# Changing a nanobody against an ABM domain protein

The target is an ABM domain-containing protein from the Terrabacteria group, possibly one domain of a longer chain. The binder is a 113-residue nanobody.

Target sequence: MPFMIRFDQGTVTVEQYHAINQGLEDAGQGNPVGREYHVGYIEDDGRLSVVDIWDSMENFETFGETLLPVLEAVGADAGEPRILPVDNIILGQ

Starting nanobody: QVQLQESGGGLVQPGGSLRLSCAASGTGANLNAMGWYRQAPGKERELVASINVVEPPKYAESVEGRFTISRDNVKNTLYLQMNSLKPEDTAMYYCRDRIWLSWGQGTQVTVSS

Structure prediction before any mutation:
Amino acid sequence: MPFMIRFDQGTVTVEQYHAINQGLEDAGQGNPVGREYHVGYIEDDGRLSVVDIWDSMENFETFGETLLPVLEAVGADAGEPRILPVDNIILGQ
Amino acid sequence: QVQLQESGGGLVQPGGSLRLSCAASGTGANLNAMGWYRQAPGKERELVASINVVEPPKYAESVEGRFTISRDNVKNTLYLQMNSLKPEDTAMYYCRDRIWLSWGQGTQVTVSS
Repeated sequence: MPFMIRFDQGTVTVEQYHAINQGLEDAGQGNPVGREYHVGYIEDDGRLSVVDIWDSMENFETFGETLLPVLEAVGADAGEPRILPVDNIILGQ
Repeated sequence: QVQLQESGGGLVQPGGSLRLSCAASGTGANLNAMGWYRQAPGKERELVASINVVEPPKYAESVEGRFTISRDNVKNTLYLQMNSLKPEDTAMYYCRDRIWLSWGQGTQVTVSS
């Protein structure tokens, strides 16, 4: 059963988001196993928030081994993620 | 930083019971996605039971029906009730925060005559 992982309680800037993405790419985790979707979106106040859909907690946990050091290296505070059940996914065209 | 402290391990005879506790504290400490793992000598650490806010608890096949994971959000404490213990359950038991990837120090469970 897929999960939504929502990072919307941090203070990540758009610049930091791009640096995080680069750090993940450099570590070979730009397209991590088990992340079905990744959306970076801009809040009204300019902060960058993320919605991910993950296929399992195990794959998200494994990704965390790369993500947490990258966040630290960038100095980004992604905040406490919210873990939400996914009821349905409808693909666009 | 999430800090985890296990307790409740000990020496018990086959067929006995133990309840392990894991007290969570520190910045970001919560019980939203937690697991109990164990490591027997010479073996890899394995997931024994997991609990999160969206799914029913899950158990390793070898402990299903004998172990129960639970949490007390008021005390911020994770539990593992272990019944009908077998010598094969002998291991160091660890709790883990599966979001922040923090481990406790472990508590030893030894099941022998």

The target's site includes helical residues Met57, Glu58, Glu61, Gly64, Glu65 and Leu68, strand residues Phe3, Ile83 and Leu84, and loop residues Glu80, Pro81 and Pro85. Nanobody numbering simply runs along the chain.

All structures and binding effects here are computed predictions, not measurements. Each design is built from and compared with the reference, the best design so far, and its changes carry forward only if it becomes the reference.

## Design 1: N52L and I99M

The binder is changed by N52L and I99M, and a large impairment of binding is predicted. In the reference, CDR2's Asn52 grazes target Phe3, while CDR3's Ile99 sits against target Met57, Phe60, Pro81 and Ile83. Methionine is longer and more flexible and may fit this hydrophobic patch poorly, but no reliable pose emerges to check this.

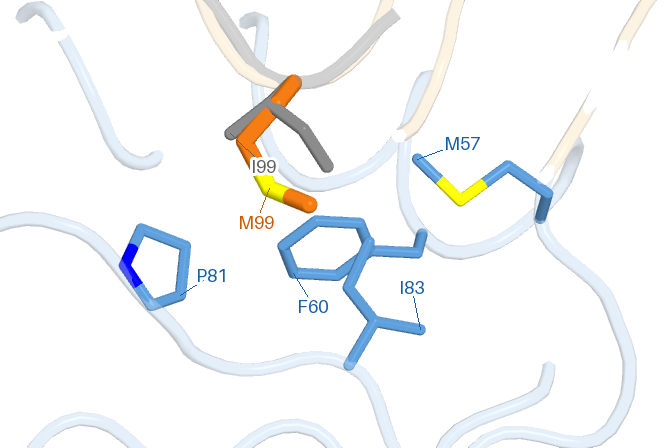
I99M beside target Met57, Phe60, Pro81 and Ile83, with the old side chain gray, the new one orange and target residues blue. Here and below, any dashes link polar atoms that lie close in one sampled model; the discussion ignores those that don't recur across predictions.

## Design 2: G28S, A33P, R96F and L101I

G28S, A33P, R96F and L101I leave a much weaker predicted binder, with an uncertain pose. In CDR1, Gly28 lies near target Glu80 and Ala33 touches target Met57. In CDR3, Arg96 forms a salt bridge with target Glu61, which phenylalanine cannot do, and Leu101 rests on target Glu61, Gly64, Glu65 and Leu68. Any of the four changes could be responsible.

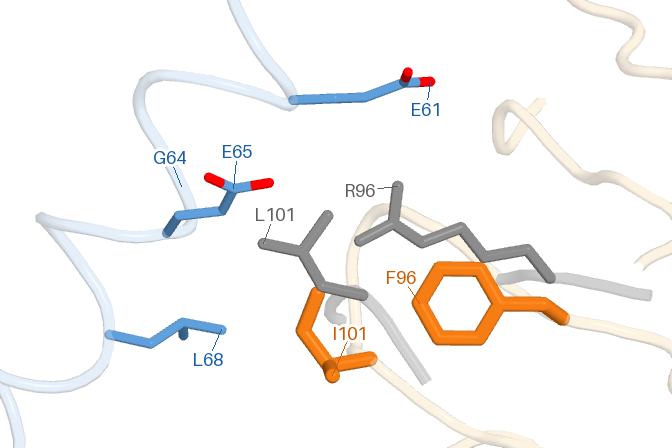
L101I and R96F with target Glu61, Gly64, Glu65 and Leu68.

## Design 3: N52D, R96S, W100R and L101I

With N52D, R96S, W100R and L101I introduced, predicted affinity falls sharply. The binder's Trp100 covers target Leu68 and Pro81 and hydrogen-bonds to Glu80. Arginine gives up that ring, Ser96 removes a positive charge, and Asp52 adds a negative one near an acidic site. Without a dependable pose, these remain possible causes.

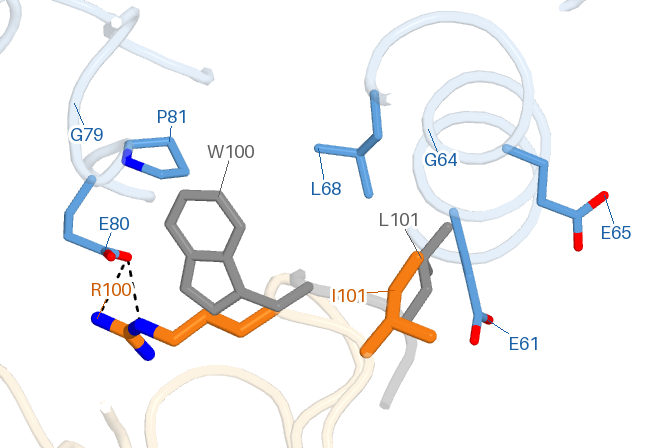
L101I and W100R with target Glu61, Leu68, Glu80 and Pro81.

## Design 4: V54L and L101V

The changes are V54L and L101V, and binding is expected to suffer greatly. CDR2's Val54 nestles among target Phe3, Ile83, Leu84 and Pro85. Leucine adds bulk there, while Val101 has less reach toward the target helix. The model finds no convincing complex, suggesting that shape matters even when hydrophobicity is preserved.

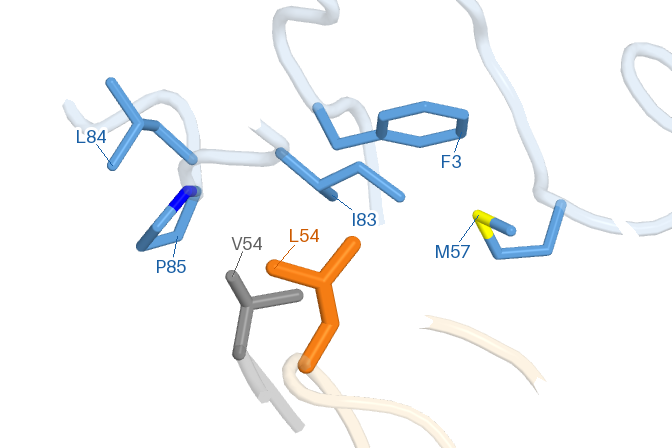
V54L among target Phe3, Met57, Ile83, Leu84 and Pro85.

## Design 5: A33Y, R96S, R98F and I99F

A33Y, R96S, R98F and I99F make the binder far weaker in the prediction, and its placement is unresolved. The reference's Arg98 touches target Met57 and pairs with Glu58 and Glu61. Both CDR3 arginines now lose their charge, and three aromatic rings arrive, so lost attraction and crowding are both plausible.

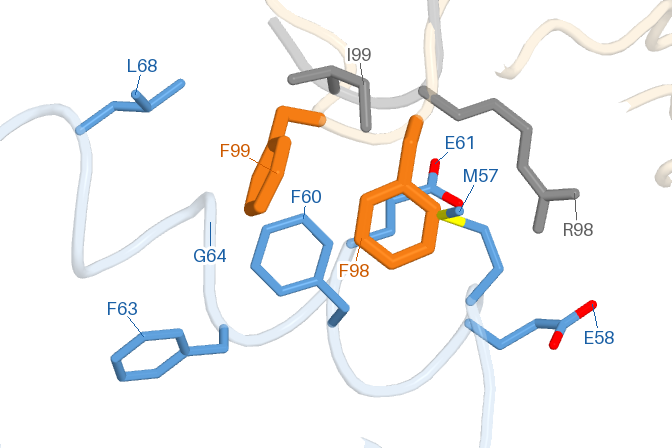
I99F and R98F, laid onto the reference pose, near target Met57, Glu58, Phe60 and Glu61.

## Design 6: N52F and R96N

With N52F and R96N, computed affinity drops steeply and no trustworthy pose is found. Phenylalanine may be too bulky where binder Asn52 only brushes target Phe3, and neutral Asn96 cannot keep the salt bridge to target Glu61.

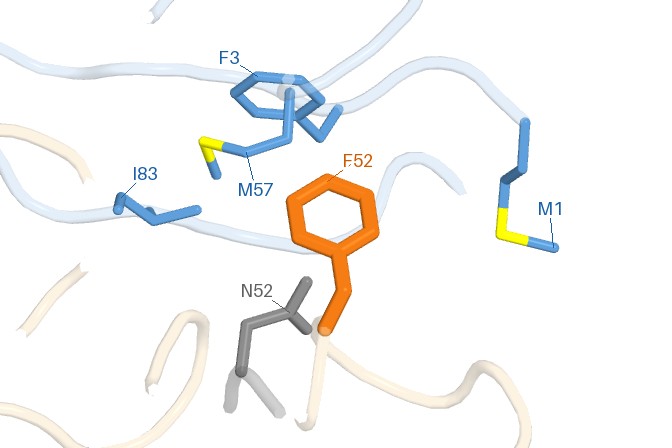
N52F near target Met1, Phe3, Met57 and Ile83.

## Design 7: N32D, N52T, P57D and R98L

The binder is changed by N32D, N52T, P57D and R98L, and enhanced binding is predicted. Thr52 now rests on target Met57, as do binder Val54 and Glu55, and Glu55 also hydrogen-bonds to its backbone. Leu98 gives up the salt bridges but lies against target Glu61, while Trp100 loses target Glu80. The binder's Asp32 makes only glancing contact, and its Asp57 has no steady partner.

CDR2's closer fit around target Met57 may outweigh the losses, though no single change can be credited. This design becomes the reference.

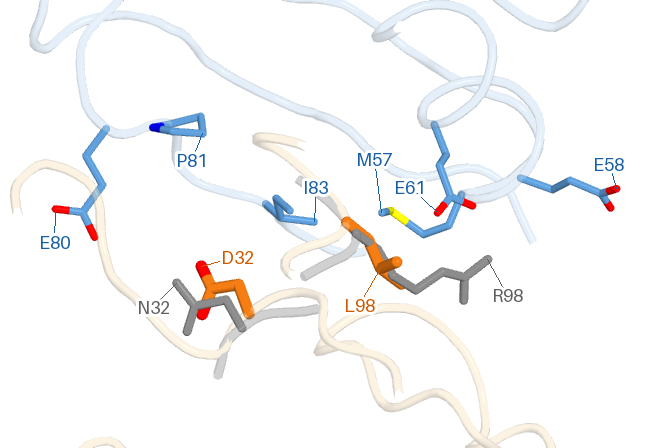
R98L and N32D with target Met57, Glu58, Glu61, Glu80, Pro81 and Ile83.

## Design 8: N30R, D32Y, R96K and L101M

N30R, D32Y, R96K and L101M leave a far poorer predicted binder, without a reliable pose. The reference's Asn30 hydrogen-bonds to target Glu80, while its Arg96 now only skims target Glu61. Larger side chains at binder positions 30 and 32, or replacing Leu101 against the target helix, could upset the fit.

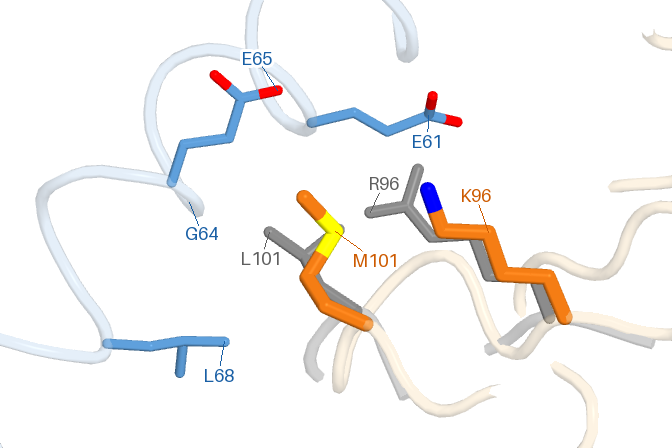
L101M and R96K beside target Glu61, Gly64, Glu65 and Leu68.

## Design 9: E55W and L101N

With E55W and L101N introduced, predicted affinity falls a long way. Bulky tryptophan may disturb the hydrogen bond from binder Glu55 to the target's Met57 backbone, and polar Asn101 is a poor match for target Leu68. The pose is too uncertain to separate these ideas.

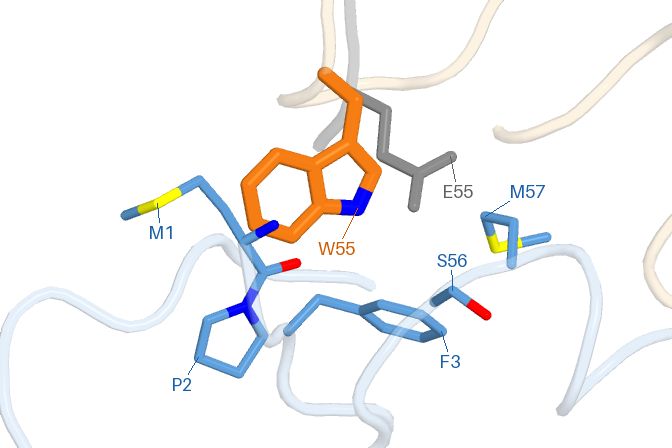
E55W, laid onto the reference pose, near target Phe3, Ser56 and Met57.

## Design 10: T52I, R96K, I99N and W100F

The changes T52I, R96K, I99N and W100F bring a severe predicted impairment, with no credible complex. Asn99 puts an amide where isoleucine meets the target's nonpolar Phe60, Pro81 and Ile83, which may be costly. Binder Thr52, on target Met57, and Trp100, on target Leu68, Gly79 and Pro81, are also replaced, so the cause stays open.

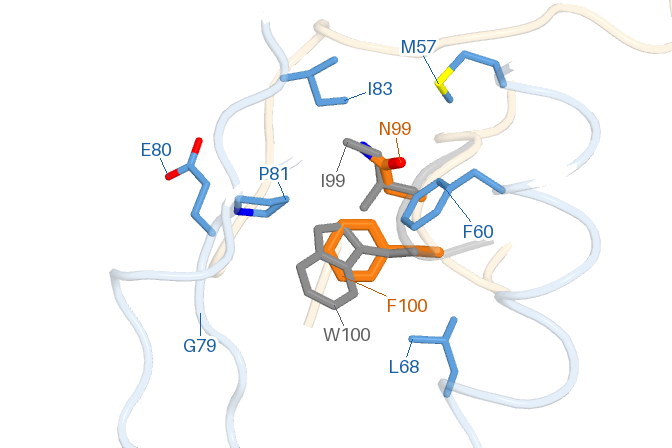
I99N and W100F, laid onto the reference pose, near target Phe60, Leu68, Pro81 and Ile83.

## Design 11: L98K and L101G

L98K and L101G leave the binder much weaker by prediction. Lys98 gains a salt bridge to target Glu61, and Trp100 reaches target Phe7. However, Gly101 retains only a faint touch on target Leu68 where leucine covered four helix residues, and Thr52 leaves target Met57. The new charge pair apparently cannot repay the lost packing.

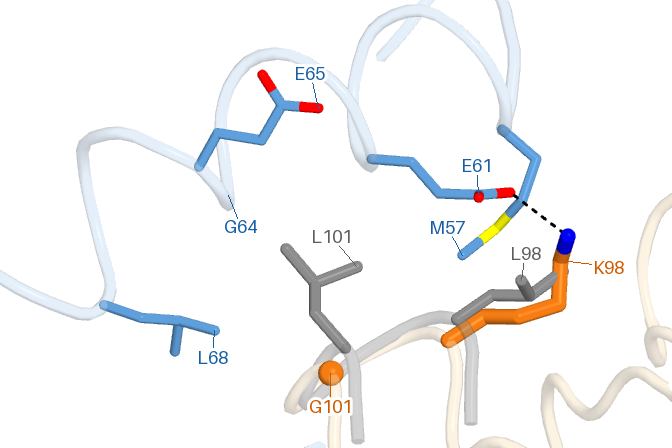
L101G and L98K with target Met57, Glu61, Gly64, Glu65 and Leu68.

## Design 12: D32E, A33P, L98N and L101S

With D32E, A33P, L98N and L101S, modelled affinity declines heavily and the pose is undetermined. Polar residues replace both binder leucines lying on the target helix, probably reducing packing. Proline may also distort CDR1 where Ala33 meets target Met57.

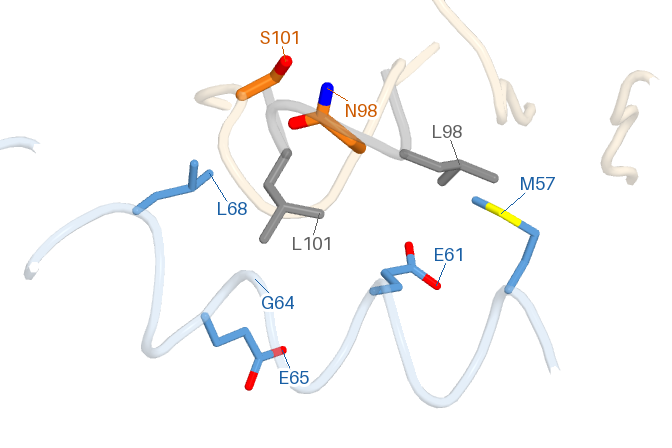
L101S and L98N, laid onto the reference pose, near target Glu61, Gly64, Glu65 and Leu68.

## Design 13: D32N and L98F

The binder is changed by D32N and L98F, with essentially no net effect on predicted binding. Phe98 spans target Met57 and Glu61, while Asn32 remains peripheral. Binder Val54 loses target Met57, and Trp100 trades target Leu68 and Gly79 for Glu80. Gains and losses seem to cancel, and the reference stays.

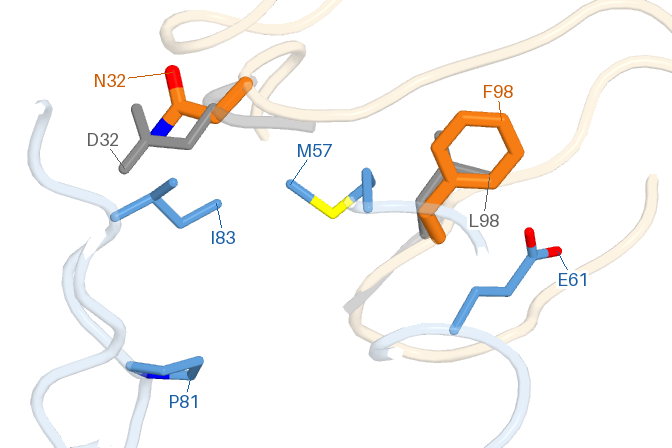
L98F and D32N with target Met57, Glu61, Pro81 and Ile83.

## Design 14: D32L and W100Y

D32L and W100Y leave a binder predicted to be about equally good. Leu32 gains a nonpolar contact with target Ile83, but the smaller Tyr100 only grazes the surface tryptophan covered. Binder Ala33 loses target Met57, and Ile99 loses target Pro81. The new contact may offset this loosening. Neither change is kept.

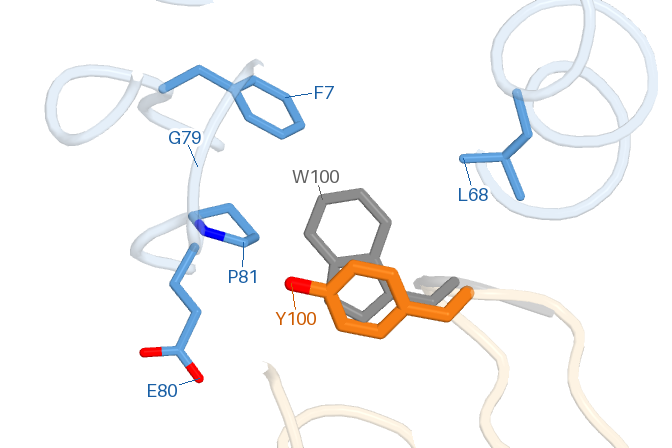
W100Y near target Phe7, Leu68, Gly79, Glu80 and Pro81.

## Design 15: V54I and L98I

With V54I and L98I introduced, predicted affinity falls. Both isoleucines keep their predecessors' partners. Yet target Met57 loses its contacts with binder Ala33 and Thr52, along with its backbone hydrogen bond to Glu55. Extra bulk at position 54 or altered branching at 98 may nudge the loops away.

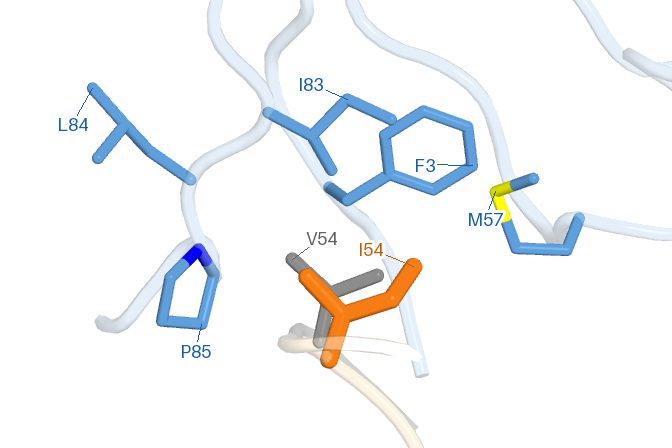
V54I among target Phe3, Met57, Ile83, Leu84 and Pro85.

## Design 16: T52N, V53I, L98R and W100Y

The changes are T52N, V53I, L98R and W100Y, and impaired binding is predicted. Asn52 and Ile53 keep their contacts with target Met57 and Ile83, respectively, and Arg98 forms a salt bridge with target Glu61. However, Tyr100 makes only light contact, Ala33 loses target Met57, and binder Asp32 approaches the like-charged target Glu80. Together these may outweigh the bridge.

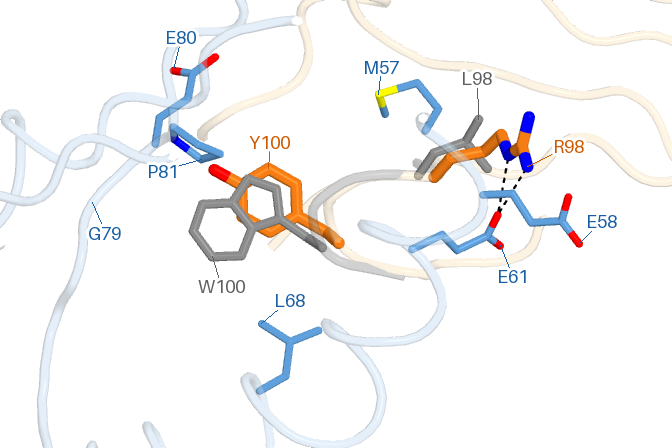
W100Y and L98R with target Met57, Glu61, Leu68, Glu80 and Pro81.

## Design 17: V54F, L98S, W100E and L101Y

V54F, L98S, W100E and L101Y yield a far weaker predicted binder that cannot be placed reliably. Phe54 may overfill the space valine occupies by the target strands, and Glu100 could repel target Glu80. Both binder leucines on the target helix are also replaced.

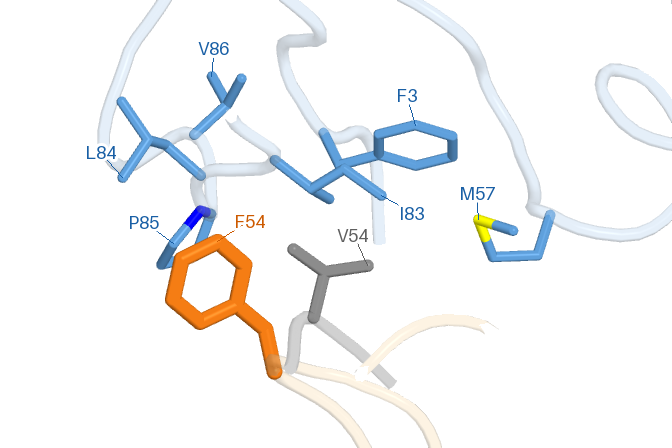
V54F, laid onto the reference pose, near target Phe3, Ile83, Leu84 and Pro85.

## Design 18: R96K and I99V

With R96K and I99V introduced, predicted affinity rises. Lys96 forms a salt bridge with target Glu61, which arginine was only skimming. Val99 keeps target Pro81 but gives up Phe60 and Ile83, and binder Asp32 moves close to target Glu80.

The salt bridge is a plausible source of the gain, though the two changes are not separated. Lys96 also appears in designs 8 and 10, so their losses probably involve its companions. This design becomes the reference.

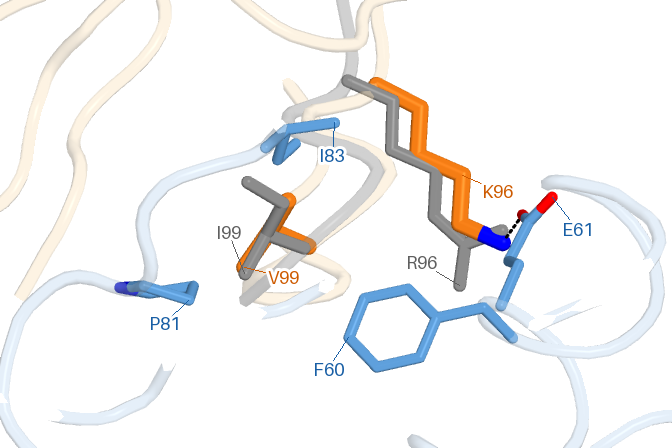
I99V and R96K with target Phe60, Glu61, Pro81 and Ile83.

## Design 19: L98R and W100H

The binder is changed by L98R and W100H, and predicted binding is enhanced. Arg98 lies across target Met57 and Glu61 and forms a salt bridge with the latter. His100 exchanges tryptophan's contacts with target Leu68, Gly79 and Pro81 for packing and a hydrogen bond with Glu80. Binder Asn30 loses its own hydrogen bond to that glutamate, but Asp32 no longer crowds it.

Polar partners seem to suit both target glutamates, although design 16 shows that Arg98 does not guarantee a gain. This design becomes the reference.

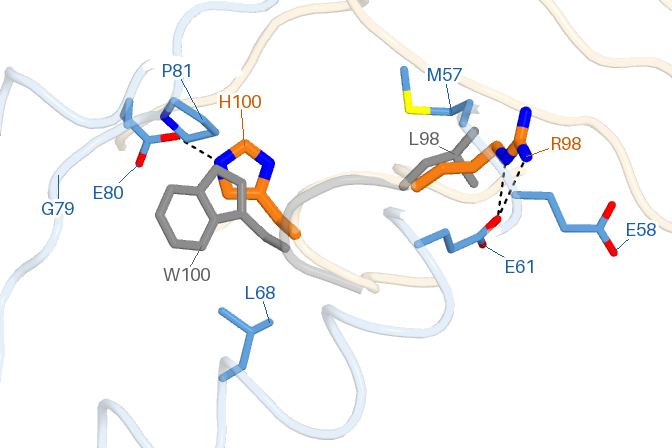
W100H and L98R with target Met57, Glu61, Leu68, Glu80 and Pro81.

## The resulting nanobody

Design 19 is the best overall, predicted to bind far better than the start and with a confidently modelled interface. It carries N32D, N52T, P57D, R96K, I99V and W100H, while position 98 returns to arginine.

Final nanobody: QVQLQESGGGLVQPGGSLRLSCAASGTGANLDAMGWYRQAPGKERELVASITVVEPDKYAESVEGRFTISRDNVKNTLYLQMNSLKPEDTAMYYCKDRVHLSWGQGTQVTVSS

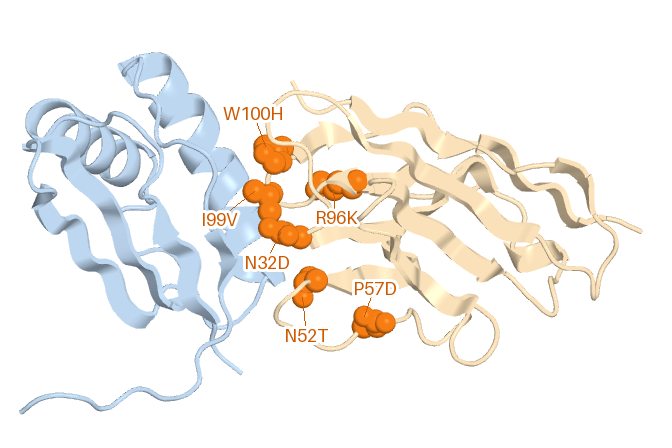
The final complex, with the target pale blue, the binder pale orange and side chains that differ from the start as orange spheres.

## What this target wants

The predictions favor compact side chains around the target's hydrophobic surface. Binder Ala33 and Thr52 rest on target Met57, and Glu55 hydrogen-bonds to its backbone. Binder Val53 meets target Ile83, Val54 fits among target Phe3, Ile83, Leu84 and Pro85, and Val99 touches target Pro81.

For the acidic residues, they favor binder Lys96 and Arg98 paired with target Glu61, and a hydrogen-bonding His100 at target Glu80. Position 98 also accepts leucine or phenylalanine in some settings. Binder Leu101 is best kept against target Gly64, Glu65 and Leu68, since every design replacing it has much weaker predicted binding.

The predictions argue against extra bulk at binder positions 33 and 54, large hydrophobic residues at 52, an uncharged residue at 96, and methionine, phenylalanine or asparagine at 99. Because every design combines changes, these preferences are inferences from groups of changes.